Target, the regulatory protein RecX from an Alphaproteobacteria bacterium: MDQDSPPKPKVKRKTPKKLSESYLRNSALYYLQRHPTSVSHFLEVMGRKMKRSARAHEGQDVDAFMAFVREKLVPEFERAGFLNDALYAKALTGSLQRKGLPKRAIAMKLAAKGVAADETQLAEQDDYEAARLFAKRKRLGPFATRAREPQKDLAALARAGFSYDVCQRVLKGEN

Starting nanobody, numbered sequentially along the chain: DVQLVESGGGLVQPGGSLRLSCAASESIFRSRLLAWYRQGPGEQRELVAVINRAGNTLYADSVKGRFTISRDNAKNMVYLLMSNLRPEDTAVYYCNRIGADPWGQGTQVTVSS

Modelled complex:
């Protein structure tokens, strides 16, 4: 399109709804349907929703609604089992272990979600075996199904957080 | 192939009981949360009960202690057992995966003396 001036596109964003306790409860459940989450991350998500509503509709008491979420919804969801940081951390750790992430990377990802990894669950992990699982899942090194550049395989393992020694051991395909 | 079929509604007297059923396609039933909603005449749909895959439940205050949501994972069925029904429970009841399209046709519950 090479006109004198291109037309400005219209912004077609959904206008956020005004806040209410009912809206926040429904929105919270809608989010939880799609995502297991920690309490900390849940509060961040709800906070972003409130900020968007406040920008679209002036005069709302955002602090009072955030207090409602923190002091009423979170305890209610915890009592009902819809939020549980310990179970979330355990499930996420297991999922990351099945993907073959090293212990340090797992701990960092959990910390980013506002939870700590179960130390017992991590203590039994061998990072060499984790790297083998990662390579198998990504079809790297001895697990490749087609010809590959060795430097790309090494880079993939390094980006996942494995030490150089572990990367080299896995890619050599020691039987 | 998203299918939701609610059934079990009817006319009951106050204090009576009904059990609603929802047959859902496997794709819907795999949702983390499944719920019952209801919509009275001229009203917006409101959440009644929620159940997760582990069987944990949450209820609206207006039905707590009277309604029980349950699920049968082998049959891809969700149930709502309604006890001690009141006229204000009169509504079309829907099952859903937390407010997502599509909705079923619902099943009518009428509580009248």
């Amino acid at each position: 399109m090479d006109q004198d001036s291109p037309p400005k596109p219209k912004v077609k964003r959904k206008t956020p709804k005004k806040l209410s306790e009912s809206y926040l409860r429904n929105s919270a459940l809608y989010y939880l349907q799609r995502h297991p989450t920690s309490v900390s991350h849940f509060l961040e998500v709800m906070g972003r929703k409130m900020k968007r509503s406040a920008r679209a509709h002036e005069g709302q008491d955002v602090d009072a609604f955030m207090a409602f979420v923190r002091e009423k919804l979170v305890p209610e969801f915890e009592r009902a089992g819809f939020l549980n940081d310990a179970l979330y951390a355990k499930a996420l750790t297991g999922s990351l272990q099945r993907k073959g992430l090293p212990k340090r990377a797992i701990a960092m990802k959990l910390a980013a979600k506002g939870v700590a990894a179960d130390e017992t669950q991590l203590a039994e992990q061998d990072d060499y075996e984790a790297a083998r699982l990662f390579a198998k899942r990504k079809r790297l090194g001895p697990f490749a199904t087609r010809a590959r550049e060795p430097q790309k395989d090494l880079a993939a393992l390094a980006r996942a957080g494995f030490s150089y020694d572990v990367c080299q051991r896995v890619l050599k395909g020691e039987n | 192939d998203v299918q939701l079929v609610e059934s079990g509604g009817g006319l009951v007297q106050p204090g009576g009981s009904l059990r609603l059923s929802c047959a859902a396609s496997e794709s819907i039933f795999r949702s983390r949360l499944l719920a019952w909603y209801r919509q009275g005449p001229g009203e917006q749909r409101e959440l009644v009960a929620v159940i997760n895959r582990a069987g944990n439940t949450l209820y609206a205050d207006s039905v707590k202690g009277r309604f029980t949501i349950s699920r049968d994972n082998a049959k891809n069925m969700v149930y709502l057992l309604m006890s001690n029904l009141r006229p204000e429970d009169t509504a079309v009841y829907y099952c859903n995966r937390i407010g997502a399209d599509p909705w079923g046709q619902g099943t009518q519950v009428t509580v009248s003396s």

Every structure and binding verdict here comes from computation rather than experiment.

## Step 1: Arg97Tyr

Problem: What is your verdict on Arg97Tyr in the binder's CDR3: a help, a hindrance, or neither?

Solution: Neither, by prediction. Arg97 only grazes target Gln33, and tyrosine finds no lasting partner, so this side chain seems to contribute little. Binder Arg32 also loses contact with target Pro36, at no evident cost. The starting design remains the incumbent, the best so far.

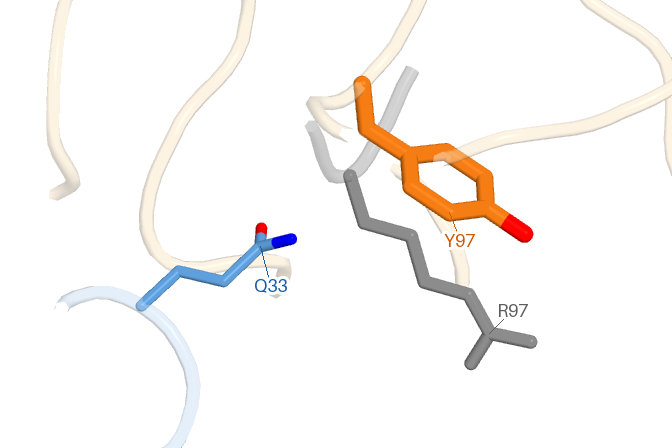
Arg97Tyr beside target Gln33, with the old side chain gray, the new one orange and target residues blue. Dashes in these pictures mark polar contacts in a single prediction; some don't hold up in repeat predictions, and the text doesn't count them.

## Step 2: Leu33His

Problem: Would swapping the incumbent for the CDR1 variant Leu33His improve binding?

Solution: No, it is predicted to be a lateral change. Like leucine, histidine rests against target Gln33 and Phe82, and its backbone adds a hydrogen bond to Gln33. That bond may merely offset placing a more polar group beside a phenyl ring. Leucine stays.

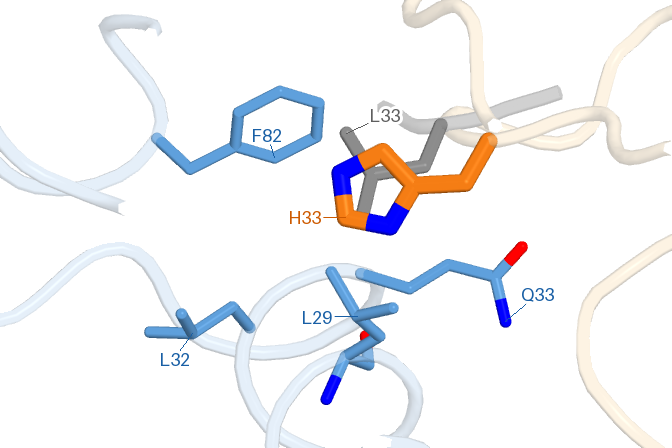
Leu33His with target Leu29, Leu32, Gln33 and Phe82.

## Step 3: Thr57Tyr

Problem: Predict the consequence of Thr57Tyr, in CDR2, for target engagement.

Solution: Probably no change in engagement. Both residues merely brush target Ala80 and Phe82, so the ring adds bulk with little to show for it. A new contact between binder Leu47 and target Arg25 brings no clear gain, and the incumbent stands.

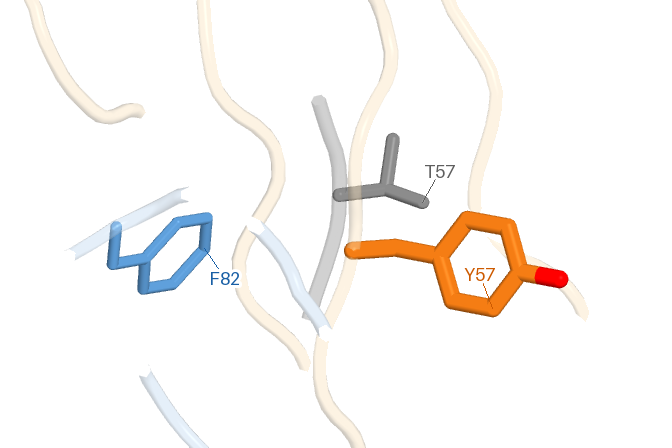
Thr57Tyr near target Phe82.

## Step 4: Val50Met

Problem: Is the CDR2 variant Val50Met a stronger or weaker binder than the incumbent?

Solution: Far weaker, as modelled. Valine sits against target Phe82, whereas the methionine variant cannot be placed reliably on the target. The longer side chain plausibly crowds a space that compact valine already fills. Valine is retained.

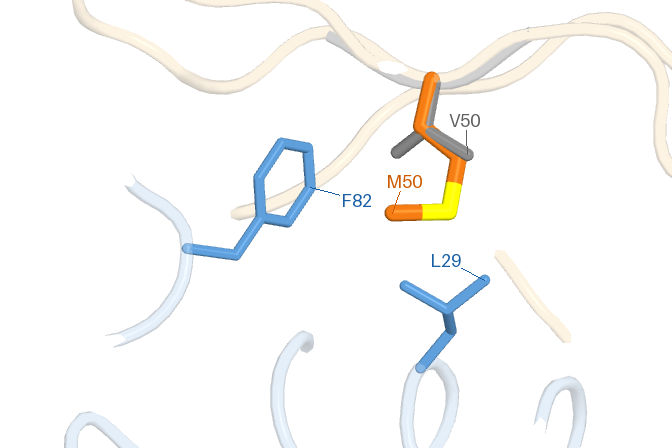
Val50Met laid onto the earlier design's pose, with target Leu29 and Phe82.

## Step 5: Leu33Ile/Ile98Ser

Problem: Does Leu33Ile/Ile98Ser improve binding, or is it a liability?

Solution: Neither; the pair is predicted to be neutral. In CDR1, Ile33 keeps leucine's contacts with target Gln33 and Phe82. In CDR3, the small, polar Ser98 still meets target Leu29 and Gln33 but no longer reaches Tyr30. Binder Leu47 picks up target Leu29. The substitutions could be individually harmless or could cancel out, and neither is kept.

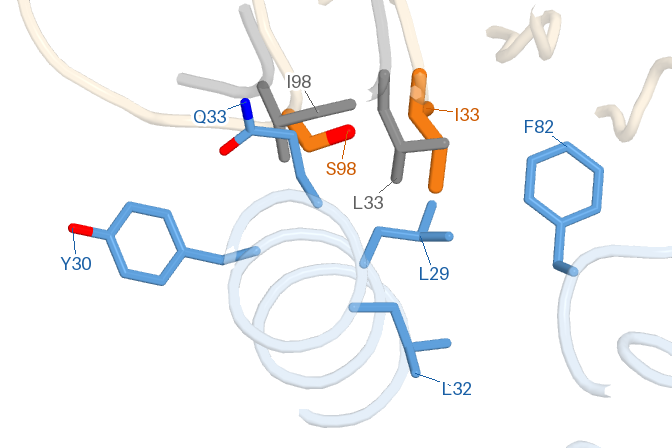
Leu33Ile/Ile98Ser with target Leu29, Tyr30, Leu32, Gln33 and Phe82.

## Step 6: Arg32Leu/Val50Arg

Problem: Is Arg32Leu/Val50Arg, spanning CDR1 and CDR2, a help, a hindrance, or neither?

Solution: A large predicted hindrance. In the incumbent, Arg32 lies against target Pro36 and Val50 against target Phe82; the variant has no dependable binding arrangement. Step 4 makes the long, charged Arg50 a natural suspect, but the two substitutions cannot be separated. Both are dropped.

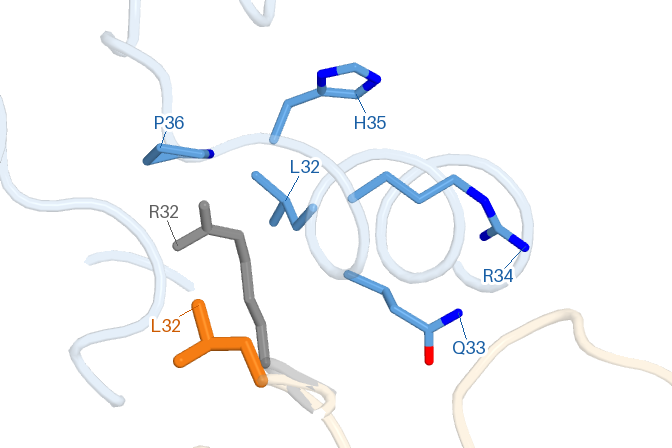
Arg32Leu laid onto the earlier design's pose, with target Leu32, Gln33, Arg34, His35 and Pro36.

## Step 7: Leu58Ala

Problem: Would replacing the incumbent with the CDR2 variant Leu58Ala improve binding?

Solution: No, a severe setback is predicted. Leucine spans target Glu76, Phe77 and Phe82, and with alanine the complex becomes uncertain. A lone methyl group probably cannot cover those aromatic rings, which suggests that this position is a hydrophobic anchor. Leucine stays.

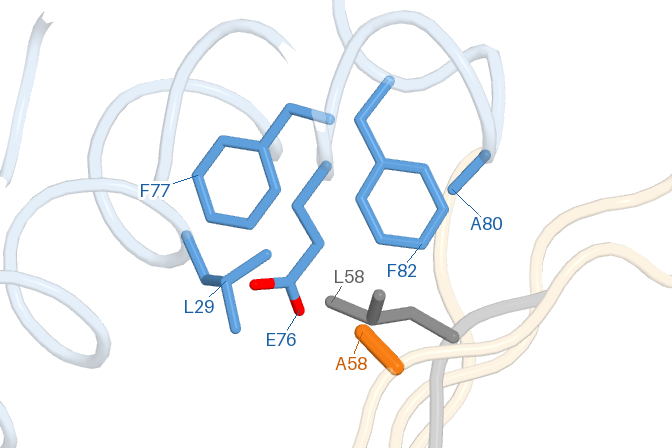
Leu58Ala with target Leu29, Glu76, Phe77, Ala80 and Phe82.

## Step 8: Val50Tyr

Problem: What do you expect Val50Tyr to do to target engagement?

Solution: Probably much weaker engagement. An aromatic ring might seem a good partner for target Phe82, which valine touches, yet no convincing complex emerges. As with methionine, lack of room is the likely cause. The incumbent is unchanged.

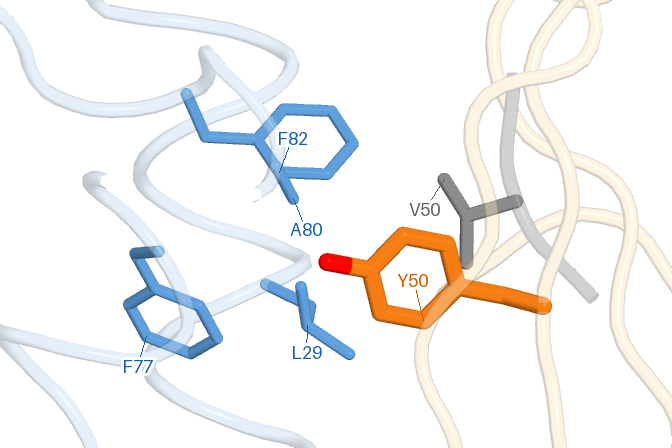
Val50Tyr with target Leu29, Phe77, Ala80 and Phe82.

## Step 9: Leu33Ile

Problem: Does the Leu33Ile variant bind more strongly or more weakly than the incumbent?

Solution: More strongly, by prediction, and it becomes the incumbent. Isoleucine keeps target Gln33 and Phe82 and also reaches Leu29, while binder Asn56 gains contact with Phe82. Branching nearer the backbone may fit this hydrophobic patch better in the present setting. In hindsight, Ser98 probably cancelled this benefit in step 5.

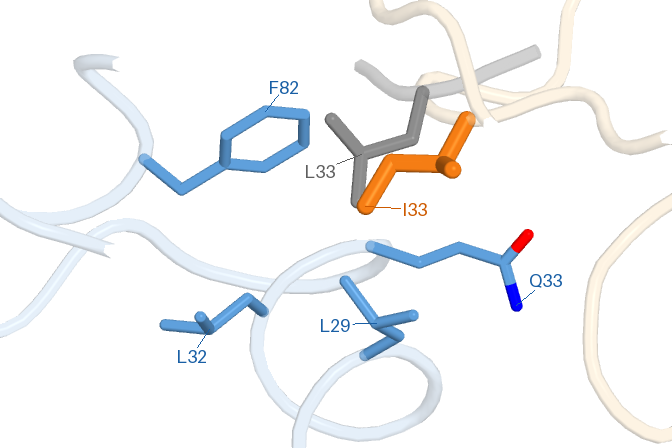
Leu33Ile with target Leu29, Leu32, Gln33 and Phe82.

## Step 10: Asn56Tyr

Problem: Does Asn56Tyr, in CDR2, improve binding, or is it a liability?

Solution: It is a major liability in the model. Asparagine nestles against target Ala80, Gly81 and Phe82 and hydrogen-bonds to the Gly81 backbone. The tyrosine variant finds no trustworthy placement, perhaps because its ring is too large where the target's helix runs into a loop. It is set aside.

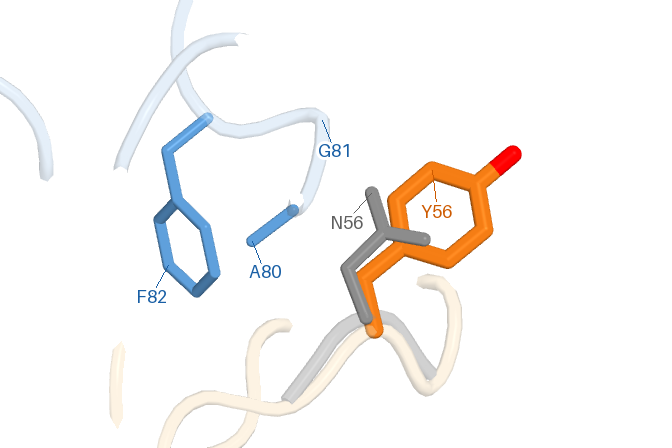
Asn56Tyr laid onto the earlier design's pose, with target Ala80, Gly81 and Phe82.

## Step 11: Val50Ile

Problem: How would you judge Val50Ile: a help, a hindrance, or neither?

Solution: A predicted hindrance, though milder than the earlier substitutions here. Isoleucine touches target Leu29 and Phe82, just as valine does in the incumbent. However, binder Ile33 loses target Leu29, and binder Asn56 loses target Phe82. Even one extra carbon appears to push the neighbouring contacts apart, so valine stays.

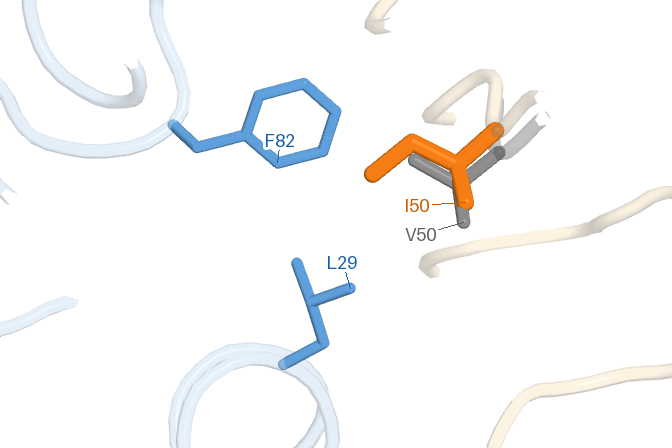
Val50Ile with target Leu29 and Phe82.

## Step 12: Asn56Gly/Leu58Ile

Problem: Would swapping the incumbent for the Asn56Gly/Leu58Ile variant improve binding?

Solution: Yes, an improvement is predicted, and this variant takes over. Gly56 gives up the hydrogen bond to target Gly81 and only skims Ala80 and Phe82. Ile58 keeps leucine's contacts with target Glu76, Phe77, Ala80 and Phe82. Meanwhile, the backbones of binder Arg32 and Ile33 gain hydrogen bonds to target Gln33. A trimmer CDR2 may let the whole binder settle differently, but neither substitution can be credited alone.

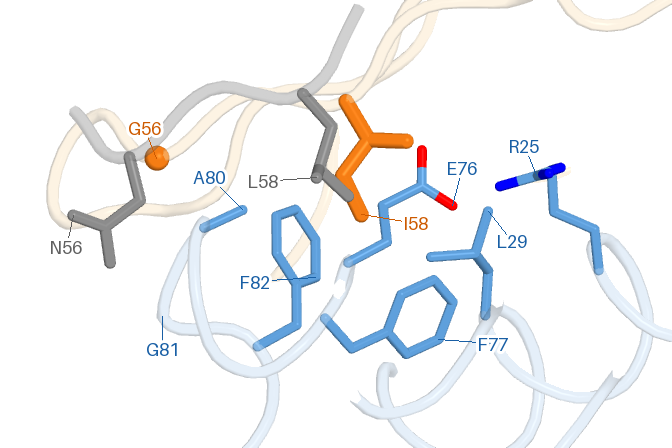
Asn56Gly/Leu58Ile with target Arg25, Leu29, Glu76, Phe77, Ala80, Gly81 and Phe82.

## Step 13: Ile33Leu

Problem: Predict the consequence of Ile33Leu for target engagement.

Solution: Probably stronger engagement, making this the new incumbent. Both residues touch target Leu32, Gln33 and Phe82. Leucine lacks isoleucine's backbone hydrogen bond to Gln33, and binder Val50 loses target Leu29, so the contacts do not explain the gain. Since this reverses step 9, the preferred shape here seems to depend on binder positions 56 and 58.

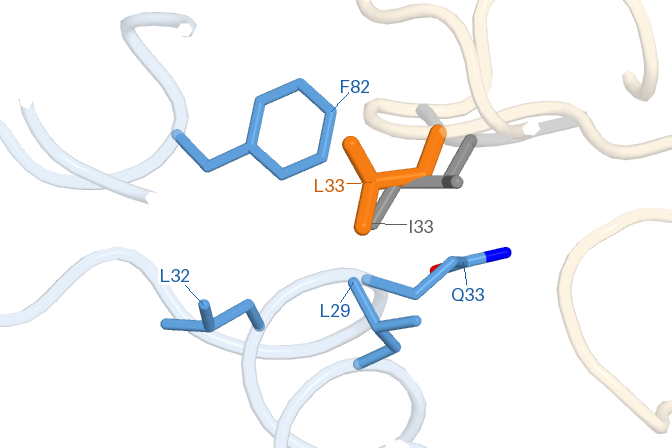
Ile33Leu with target Leu29, Leu32, Gln33 and Phe82.

## Step 14: Gly99Trp

Problem: Is the CDR3 variant Gly99Trp a stronger or weaker binder than the incumbent?

Solution: Neither; it is computed to be about on par. Glycine hardly reaches target Tyr30, while tryptophan lies against Tyr30 and Asn26 and hydrogen-bonds to Asn26. These additions bring no clear advantage, possibly because they sit at the rim of the interface. Glycine is kept.

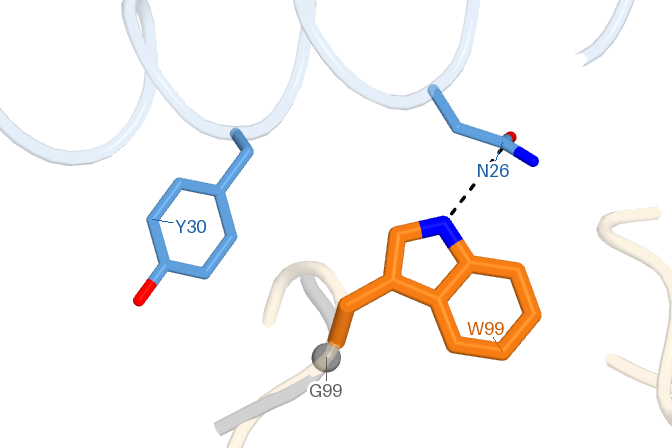
Gly99Trp with target Asn26 and Tyr30.

## Step 15: Gly56Glu

Problem: Is Gly56Glu an asset or a liability for binding?

Solution: A serious predicted liability. Glycine makes only glancing contact with target Ala80 and Phe82, yet with glutamate the binding arrangement is unresolved. A longer, negatively charged side chain may fit poorly beside the target's backbone carbonyls. Light contact evidently need not mean spare room, and the incumbent holds.

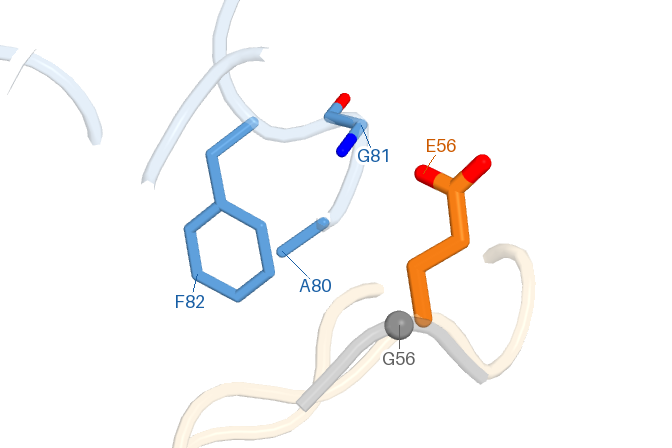
Gly56Glu with target Ala80, Gly81 and Phe82.

## Step 16: Asn52Asp/Ile98Leu

Problem: Could you give your verdict on Asn52Asp/Ile98Leu: a help, a hindrance, or neither?

Solution: A large hindrance, by prediction. In CDR2, Asn52 hydrogen-bonds to the backbone of target Ala80 and Gly81 and touches Phe82. In CDR3, Ile98 covers target Leu29, Tyr30 and Gln33. The variant yields no reliable complex. Aspartate's side chain cannot donate hydrogen bonds to backbone carbonyls as asparagine's can, a plausible cause, but Leu98 may also contribute. Neither substitution is kept.

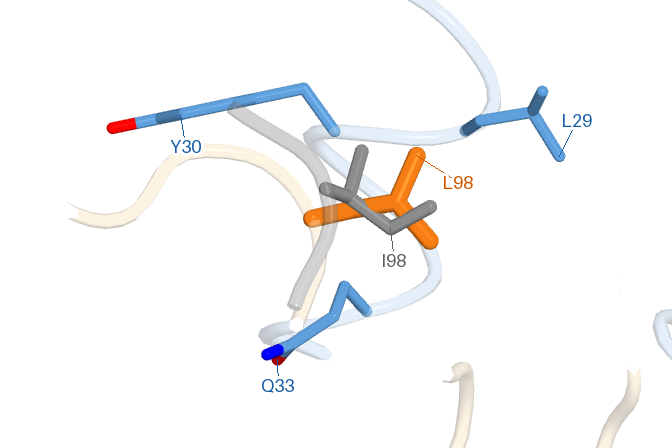
Ile98Leu laid onto the earlier design's pose, with target Leu29, Tyr30 and Gln33.

## What this target wants

The best design overall comes from step 13: DVQLVESGGGLVQPGGSLRLSCAASESIFRSRLLAWYRQGPGEQRELVAVINRAGGTIYADSVKGRFTISRDNAKNMVYLLMSNLRPEDTAVYYCNRIGADPWGQGTQVTVSS

It differs from the start only by Asn56Gly/Leu58Ile, since position 33 has returned to leucine. It is predicted to bind far better than the starting design, with moderate confidence in the modelled interface.

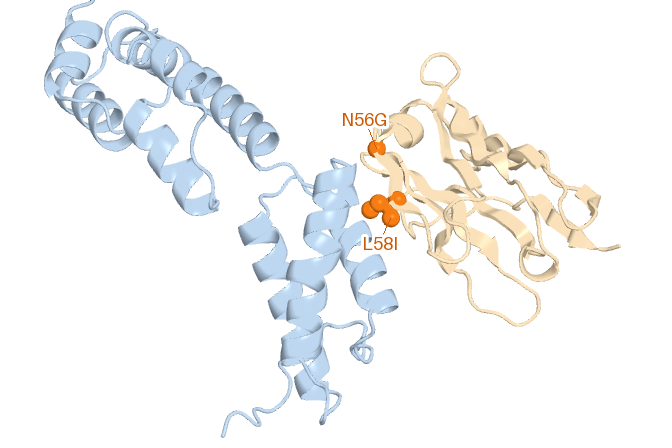
The whole final complex, with the target pale blue, the binder pale orange and side chains that differ from the start as orange spheres.

The predictions favor a close hydrophobic fit around target Phe82, supplied by binder positions 33, 50 and 58. Position 50 does best with compact valine. Position 58 wants a substantial aliphatic side chain to cover target Phe77 as well, and isoleucine there with glycine at 56 is the best pairing tried. Position 33 suits leucine or isoleucine, with leucine preferred alongside that pair.

Around this core, the models support keeping binder Asn52 for its hydrogen bonds to the backbone of target Ala80 and Gly81, and binder Ile98 against target Leu29, Tyr30 and Gln33, although neither is changed in isolation. Target Gln33 also meets the backbone of binder Arg97 and touches binder Arg32, which reaches target Pro36.

The predictions argue against enlarging binder position 50, shrinking 58 to alanine, or putting a bulky or acidic side chain at 56. Large aromatics at 57, 97 and 99 are tolerated but bring no clear computed benefit.